# Side-chain replacements in a nanobody against the fimbrial protein SthA

A methionine on a strand of SthA, a fimbrial protein of the Enterobacteriaceae, offered a flexible, nonpolar side chain to the nanobody studied here. All structures and effects came from computation, with designs compared by interface score, and none was measured experimentally.

Target sequence: MKVNLLNGSVVVLLASLGSVTQATAANNEVTFVGSVLDTACTVTVNNGQSTVELGGTLKSDLAAQGDTGAPKTFSILLSGCPTDGPTAAYIKFSGETDGNNTYFKNTATSSAATNVAVLIKQGEHTVEVNDGNAAIMLPSAGGDVNVDYTAQLVATATGATKGAVSSTLTYNVSYQ

Starting nanobody: EVQLVESGGGLVQAGGSLRLSCVASGITLIGEAMAWYRQPPGNERDWVATILNDETRYADSVKGRFTVSRDNAKNTLYLQMNSLEPEDTATYYCWDLKHEIWGQGTLVTVSS

Predicted structure:
């Protein structure tokens, strides 16, 4: 059985209360169902470096909505996958959106560029914020699988302004 | 709203065949890791098969007898079950990894 998340999905058991006080009544119980896996793959993002450097992009390269800067690659390594463990994995990136879920918001706090966000792709697949990217079949003999992504600046409207761009995301890996 | 609906279960004699269907709504199955699980009476849910694109994996107990497939135009996942044995009696569920959602299940009973 292969249902769990490496990023610390938690099974929380809410105790039923015998009412001696004004505590929440037992008929308002919420049941959480989940699982804990013995092992899964070790996840290393961007070769252990927490920052992907996008470099500079000229304002003129971001003149019209949808214009993009040069892509930069980064990867997620799933290593040490067990031989009799999960058969597939699914990686989700979470963060703030710029508009809909297509772009990761520029959250720079000092001298921030405007009308610019970060676009992430897995191959040709656009990685949506707080949604998934394509699932990955894990090796049947166990071991390692590397997942390549690209990140690039994208103009969200005409007239991107100069300034800093920063976007912070978290990741979650689901297995089956 | 994402939903998975299994069908095609029923009573079948040992040695027979059944094809289960899992129709998805609210999502497109292209690029999704999908799986079949089964829960024998009084037991825990067991993995049966996984499909991602053209790659498949099977539990040892069903290899060579079961085939998982998908029809993307109909947004439907299939499990073709051949050479059924009484030990295959279970409620069969489909599962979508991305949305972490189960279908309602369809009962398969294999009589001796």
């Amino acid at each position: 059985m292969k249902v769990n998340l490496l990023n610390g999905s938690v099974v929380v058991l809410l105790a039923s209360l015998g009412s001696v006080t004004q505590a929440t009544a037992a008929n308002n119980e919420v049941t959480f169902v989940g699982s804990v896996l013995d092992t899964a793959c070790t996840v290393t993002v961007n070769n252990g470096q927490s920052t992907v450097e996008l470099g500079g992009t000229l304002k003129s390269d971001l003149a019209a909505q949808g214009d993009t800067g040069a892509p930069k690659t980064f990867s997620i390594l799933l290593s040490g996958c067990p031989t009799d463990g999960p058969t597939a994995a699914y990686i989700k990136f979470s963060g703030e959106t710029d508009g809909n879920n297509t772009y990761f918001k520029n959250t720079a706090t000092s001298s921030a560029a405007t009308n610019v966000a970060v676009l992430i792709k897995q191959g040709e697949h656009t990685v949506e914020v707080n949604d998934g990217n394509a699932a990955i079949m894990l090796p049947s003999a166990g071991g390692d699988v590397n997942v390549d992504y690209t990140a690039q600046l994208v103009a969200t409207a005409t007239g991107a302004t100069k300034g800093a761009v920063s976007s912070t995301l978290t990741y979650n890996v689901s297995y089956q | 709203e994402v939903q998975l609906v299994e069908s095609g279960g029923g009573l079948v004699q040992a040695g027979g065949s059944l094809r289960l269907s899992c129709v998805a709504s609210g999502i497109t199955l292209i690029g999704e890791a999908m799986a079949w699980y089964r829960q024998p009476p009084g037991n825990e849910r067991d993995w049966v098969a996984t499909i991602l694109n053209d790659e498949t994996r099977y539990a040892d107990s069903v290899k060579g007898r079961f085939t998982v497939s998908r029809d993307n135009a109909k947004n439907t996942l299939y499990l073709q079950m051949n050479s059924l044995e009484p030990e295959d009696t279970a409620t069969y569920y489909c599962w979508d990894l991305k949305h972490e959602i189960w279908g309602q299940g369809t009962l398969v009973t294999v009589s001796s």

Residues are numbered sequentially along each chain, without an antibody numbering scheme. At the start, that methionine, target Met137, lay against binder Thr50, Leu52, Glu55 and Arg57 of the CDR2 loop, while CDR3 met target Tyr90 and Gln176. Each mutant was compared with the parent sequence, meaning the best design up to that point.

1. Replacing methionine 34 with leucine in CDR1 and lysine 98 with arginine in CDR3 improved the modelled interface, and both were kept. Position 34 still only grazed target Gln176. Arg98 rested on target Tyr90 as lysine had, but lacked its salt bridge to target Asp131, so the contacts did not explain the gain.

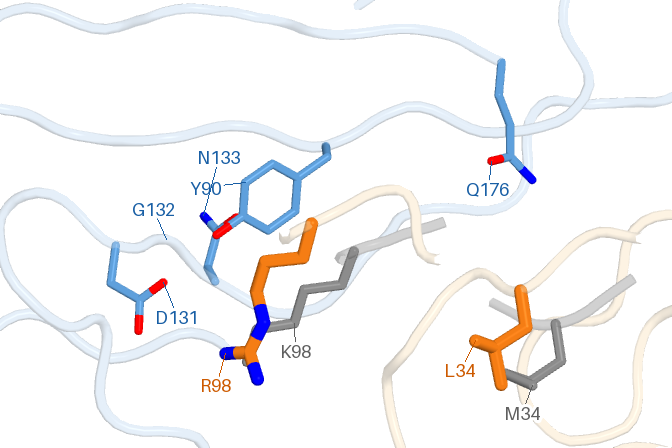
Methionine 34 to leucine and lysine 98 to arginine, with old side chains gray, new ones orange, and target residues including Tyr90, Asp131 and Gln176 blue. Here and below, any dashes link polar atoms that lie close in one sampled model; a bond that most other predictions lack is treated as absent in the text.

2. Leucine 97 to histidine, in CDR3, ranked far worse. The leucine had lain across target Ala88 to Tyr90 and Ser174 to Gln176, and the mutant could not be placed reliably. In this parent's pose, a polar ring probably fitted those strands poorly.

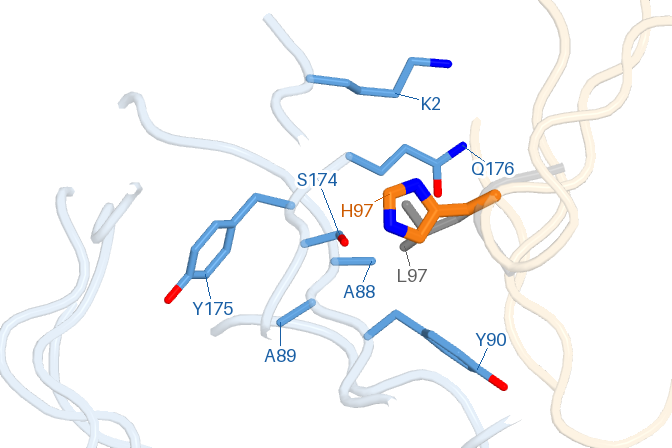
Leucine 97 to histidine, with target Ala88, Tyr90, Ser174 and Gln176.

3. Alanine 33 to isoleucine in CDR1, with asparagine 53 to phenylalanine in CDR2, was superior by the score and became the parent sequence. Where there had been little contact, Ile33 reached target Ala135 and Met137, and Phe53 met target Gln122 and His125. The pose shifted, bringing binder Ile30 against target Glu124 and His125, while binder Trp47 left target Thr87 and binder Gly31 and Thr50 lost hydrogen bonds. Added nonpolar contact plausibly outweighed these losses, though neither replacement was tested alone.

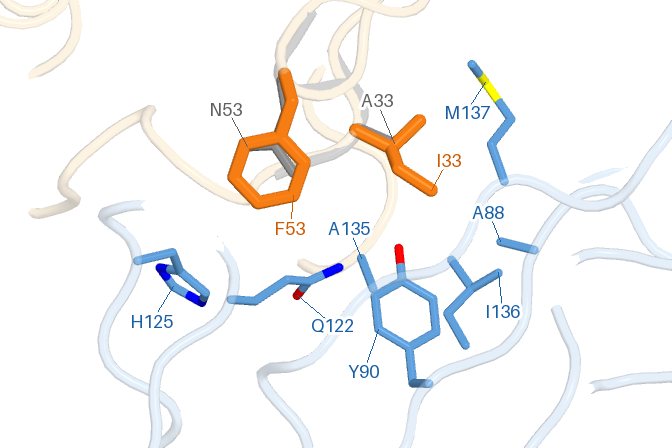
Alanine 33 to isoleucine and asparagine 53 to phenylalanine, with target Gln122, His125, Ala135 and Met137, the old binder laid onto the new pose.

4. Leucine 52 to methionine, in CDR2, ranked far worse. Leucine had covered target Ala135, Ile136 and Met137, whereas the mutant had no dependable pose. Since both side chains are nonpolar, shape seemed to matter here.

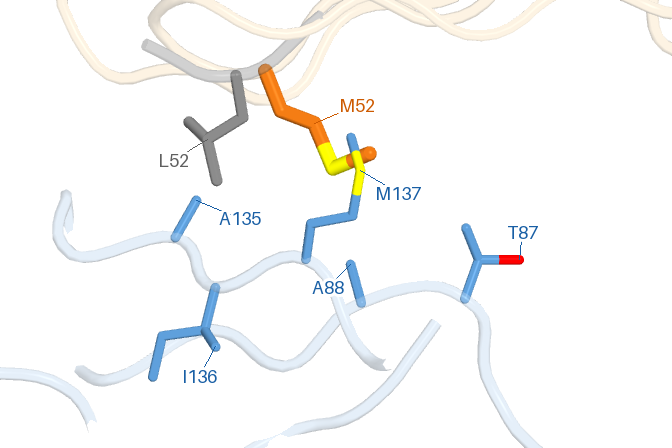
Leucine 52 to methionine, with target Ala135, Ile136 and Met137.

5. With phenylalanine 53 to glycine and leucine 97 to phenylalanine, the modelled interface deteriorated. Glycine gave up the contacts with target Gln122 and His125, and binder Ile30 lost its backbone hydrogen bond to that histidine. Phe97 lay against target Thr87 instead of Tyr90. Either replacement could have been responsible.

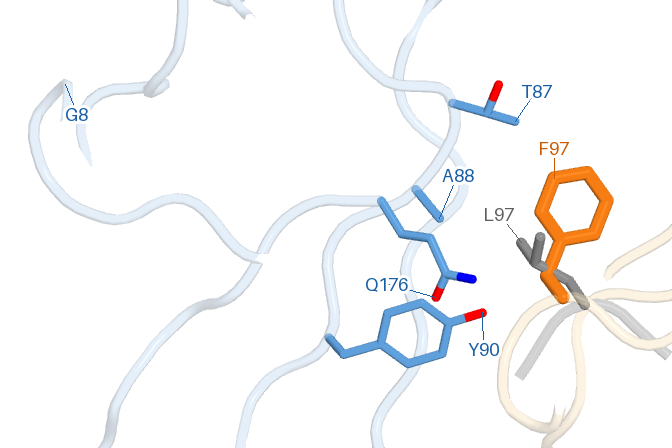
Leucine 97 to phenylalanine, with target Thr87, Tyr90 and Gln176.

6. The reversal of arginine 98 to lysine was far inferior by the score. In this parent, arginine touched target Tyr90 and Asn133 and formed a salt bridge with Asp131; lysine kept only the tyrosine contact. Positive charge alone appeared insufficient, perhaps because arginine's broad, flat end reaches more partners.

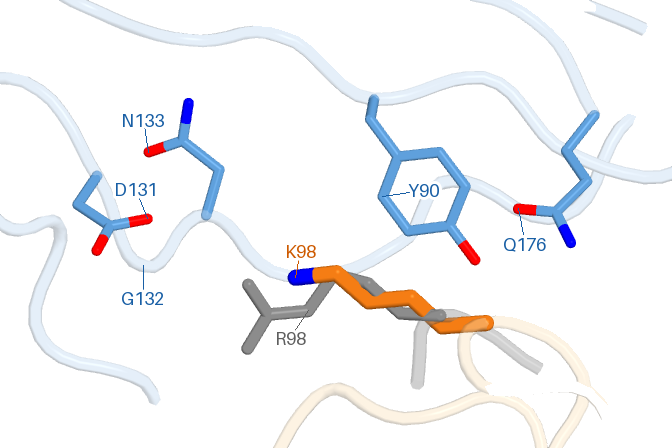
Arginine 98 to lysine, with target Tyr90, Asp131 and Asn133.

7. Leucine 52 to isoleucine and glutamate 55 to arginine, both in CDR2, together ranked far worse. Both original residues had touched target Met137, and no reliable pose emerged. Altered branching or reversed charge may have disturbed the fit around that methionine.

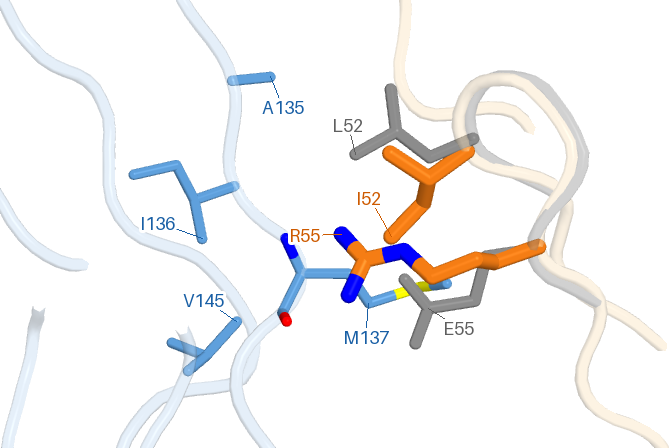
Leucine 52 to isoleucine and glutamate 55 to arginine, laid onto the earlier pose, with target Ala135, Ile136 and Met137.

8. Glycine 31 to alanine in CDR1, combined with phenylalanine 53 to tyrosine, was inferior by the score. Ala31 touched target His125, and Tyr53 added a hydrogen bond to target Gln122. However, binder Ile30 lost contacts with target Glu124 and His125, and binder Arg98 lost its salt bridge, which probably cost more than was gained.

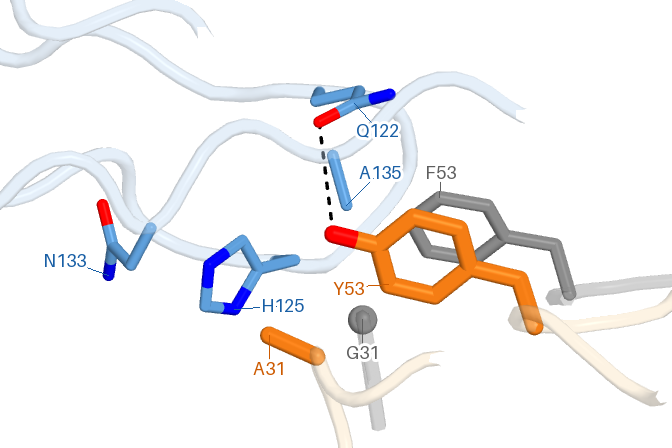
Glycine 31 to alanine and phenylalanine 53 to tyrosine, with target Gln122 and His125.

9. Glutamate 55 to serine with arginine 98 to aspartate made the modelled interface deteriorate sharply, leaving the pose uncertain. Serine offered less surface to target Met137, and aspartate may have been repelled by target Asp131, the arginine's former partner.

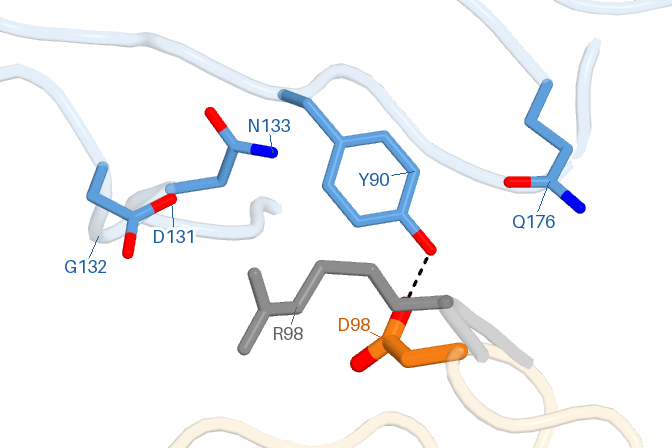
Arginine 98 to aspartate, with target Tyr90, Asp131 and Asn133.

10. Glutamate 55 to methionine ranked worse. Glutamate had rested against target Met137, which the new side chain merely brushed. Greater hydrophobicity thus did not ensure closer packing, even beside a nonpolar residue.

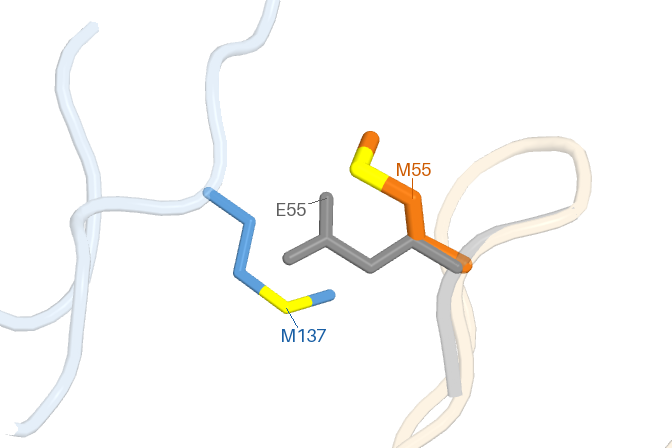
Glutamate 55 to methionine, with target Met137.

11. Leucine 97 to histidine, tried again, improved the modelled interface and was carried forward. Histidine kept leucine's packing against target Tyr90 and Gln176 and added hydrogen bonds to Thr87 and Tyr90. This parent differed from that of mutant 2 only at positions 33 and 53, so their accompanying shift in pose had probably created a setting suited to a polar ring.

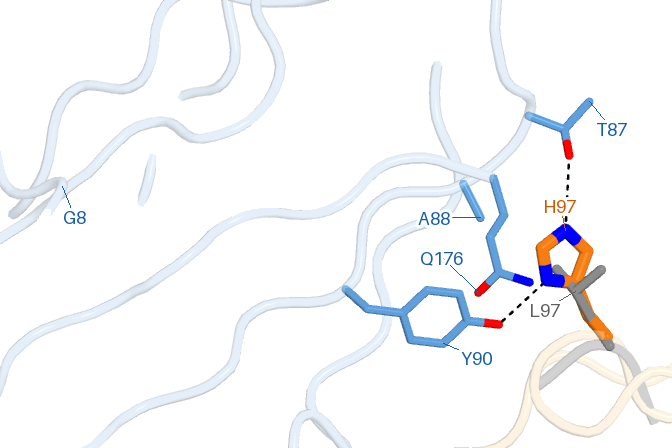
Leucine 97 to histidine, with target Thr87, Tyr90 and Gln176.

12. Isoleucine 33 to histidine was far inferior by the score, and the mutant found no convincing placement. Isoleucine had lain against target Ala135 and Met137, whose nonpolar side chains presumably offered histidine little chance of hydrogen bonding.

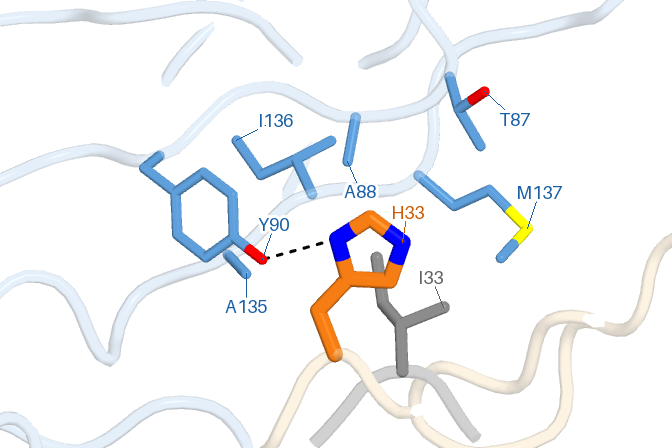
Isoleucine 33 to histidine, with target Ala135 and Met137.

13. Leucine 52 to isoleucine with arginine 98 to proline ranked far worse. Ile52 kept leucine's partners, but Pro98 lost contact with target Asn133 and the backbone hydrogen bond to target Tyr90, consistent with proline's lack of an amide hydrogen. The pose also shifted, drawing binder Ile33 away from target Ala135 and Met137.

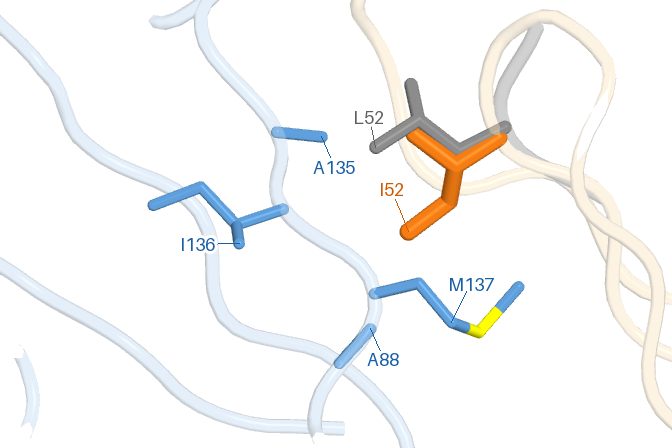
Leucine 52 to isoleucine, with target Ala135, Ile136 and Met137, the old binder laid onto the new pose.

14. On changing leucine 52 to proline and arginine 98 to glutamine, the modelled interface deteriorated greatly. No trustworthy pose remained to explain why. Proline may have distorted CDR2 beside target Ala135 to Met137, while glutamine offered less reach toward target Tyr90 and Asn133.

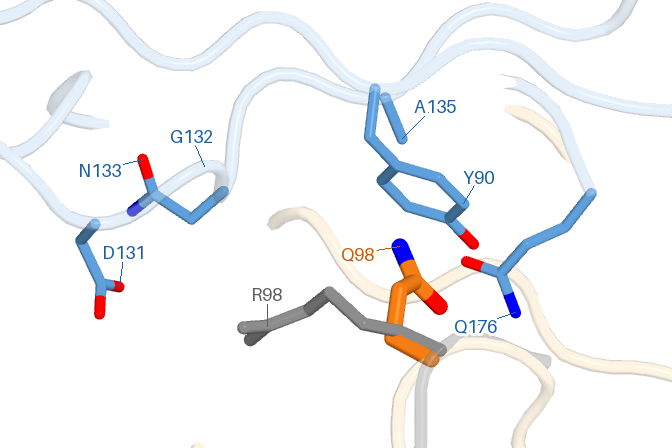
Arginine 98 to glutamine, laid onto the earlier pose, with target Tyr90 and Asn133.

15. Isoleucine 33 to valine with arginine 98 to lysine proved far inferior by the score. The shorter valine lost target Met137 and only skimmed Ala135. Lys98 formed hydrogen bonds with target Gly132 and Gln176, but binder His97 lost its bonds to target Thr87 and Tyr90. Given mutant 6, the valine could not be assigned the blame.

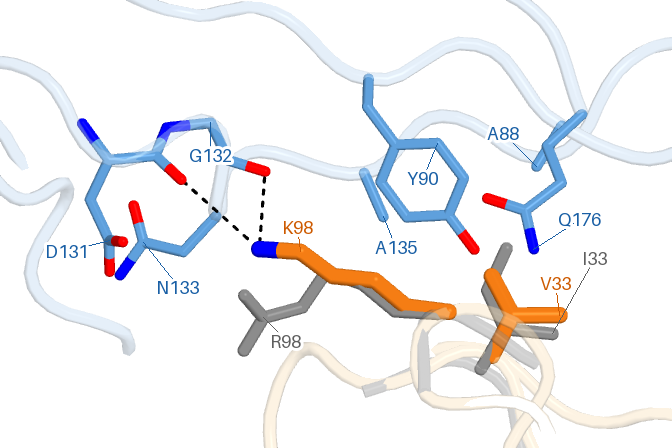
Isoleucine 33 to valine and arginine 98 to lysine, with target Tyr90, Gly132, Ala135 and Gln176.

16. Leucine 52 to lysine with histidine 97 to tyrosine ranked far worse and gave no settled pose. Lysine would have brought charge to the target's nonpolar stretch at Ala135 to Met137, and tyrosine was perhaps too long to reproduce histidine's hydrogen bonds.

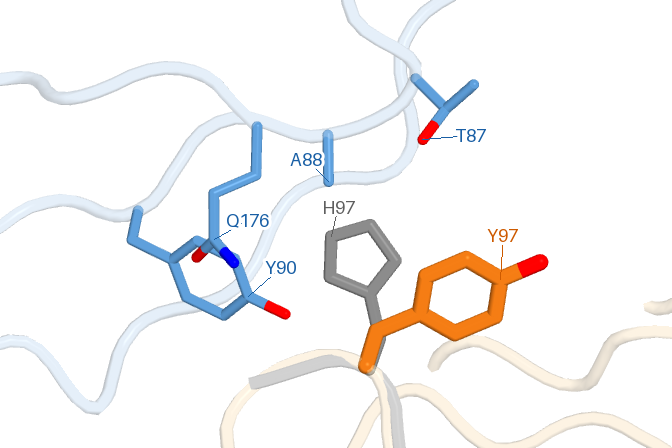
Histidine 97 to tyrosine, laid onto the earlier pose, with target Thr87, Tyr90 and Gln176.

17. Glutamate 32 to arginine, in CDR1, ranked better and entered the parent sequence. Glutamate had made no steady contact, and arginine only grazed target Asn133. Binder Arg98, however, exchanged packing against that asparagine for hydrogen bonds to it and to the backbone of target Gly132, while the binder's His97 backbone bonded to target Gln176. The benefit was therefore probably indirect.

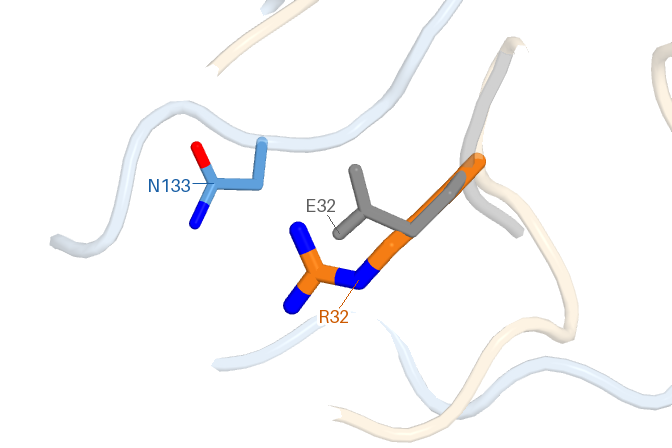
Glutamate 32 to arginine, with target Asn133.

18. Phenylalanine 53 to glutamine with arginine 57 to valine, both in CDR2, was far inferior by the score. The ring had rested on target Gln122 and His125, and the arginine had touched target Met137 and bonded to the backbone of Leu138. Losing either could explain why the mutant lacked a reliable pose.

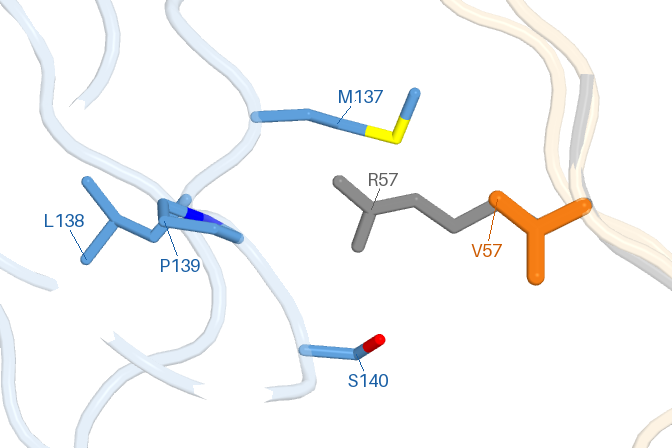
Arginine 57 to valine, laid onto the earlier pose, with target Met137 and Leu138.

Mutant 17 was the best overall, carrying Arg32, Ile33, Leu34, Phe53, His97 and Arg98. It ranked far better than the starting nanobody, and its interface was predicted with moderate confidence.

Final nanobody: EVQLVESGGGLVQAGGSLRLSCVASGITLIGRILAWYRQPPGNERDWVATILFDETRYADSVKGRFTVSRDNAKNTLYLQMNSLEPEDTATYYCWDHRHEIWGQGTLVTVSS

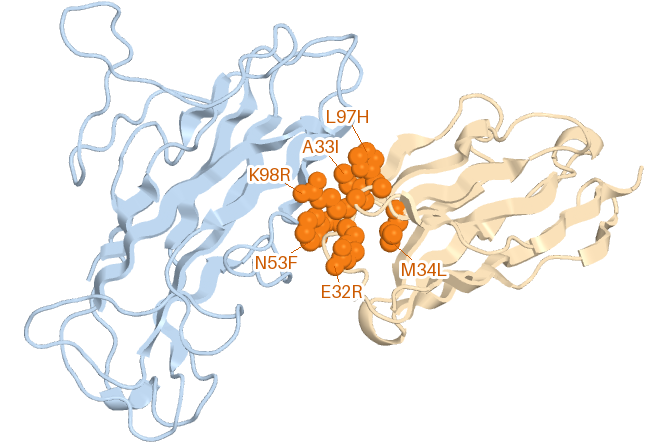
The final complex, with the target pale blue, the binder pale orange and side chains that differ from the start as orange spheres.

The predictions favored a binder that surrounded target Met137 with Ile33, Thr50, Leu52, Glu55 and Arg57, the last also bonding to the target's backbone. They preferred branched, nonpolar side chains at positions 33 and 52, specifically isoleucine and leucine. Against the target's loop from Gln122 to His125, they favored an aromatic Phe53 alongside Ile30. Near target Tyr90 and Gln176, they favored side chains that both packed and formed hydrogen bonds: arginine at 98 and, once Ile33 and Phe53 were present, histidine at 97. Arginine was also preferred to glutamate at peripheral position 32.

The predictions argued against histidine at 33, methionine at 55, and even such conservative replacements as methionine at 52 or lysine at 98. Every mutant that gave up Leu52 or Arg98 ranked far worse, although most carried a second replacement that may have contributed.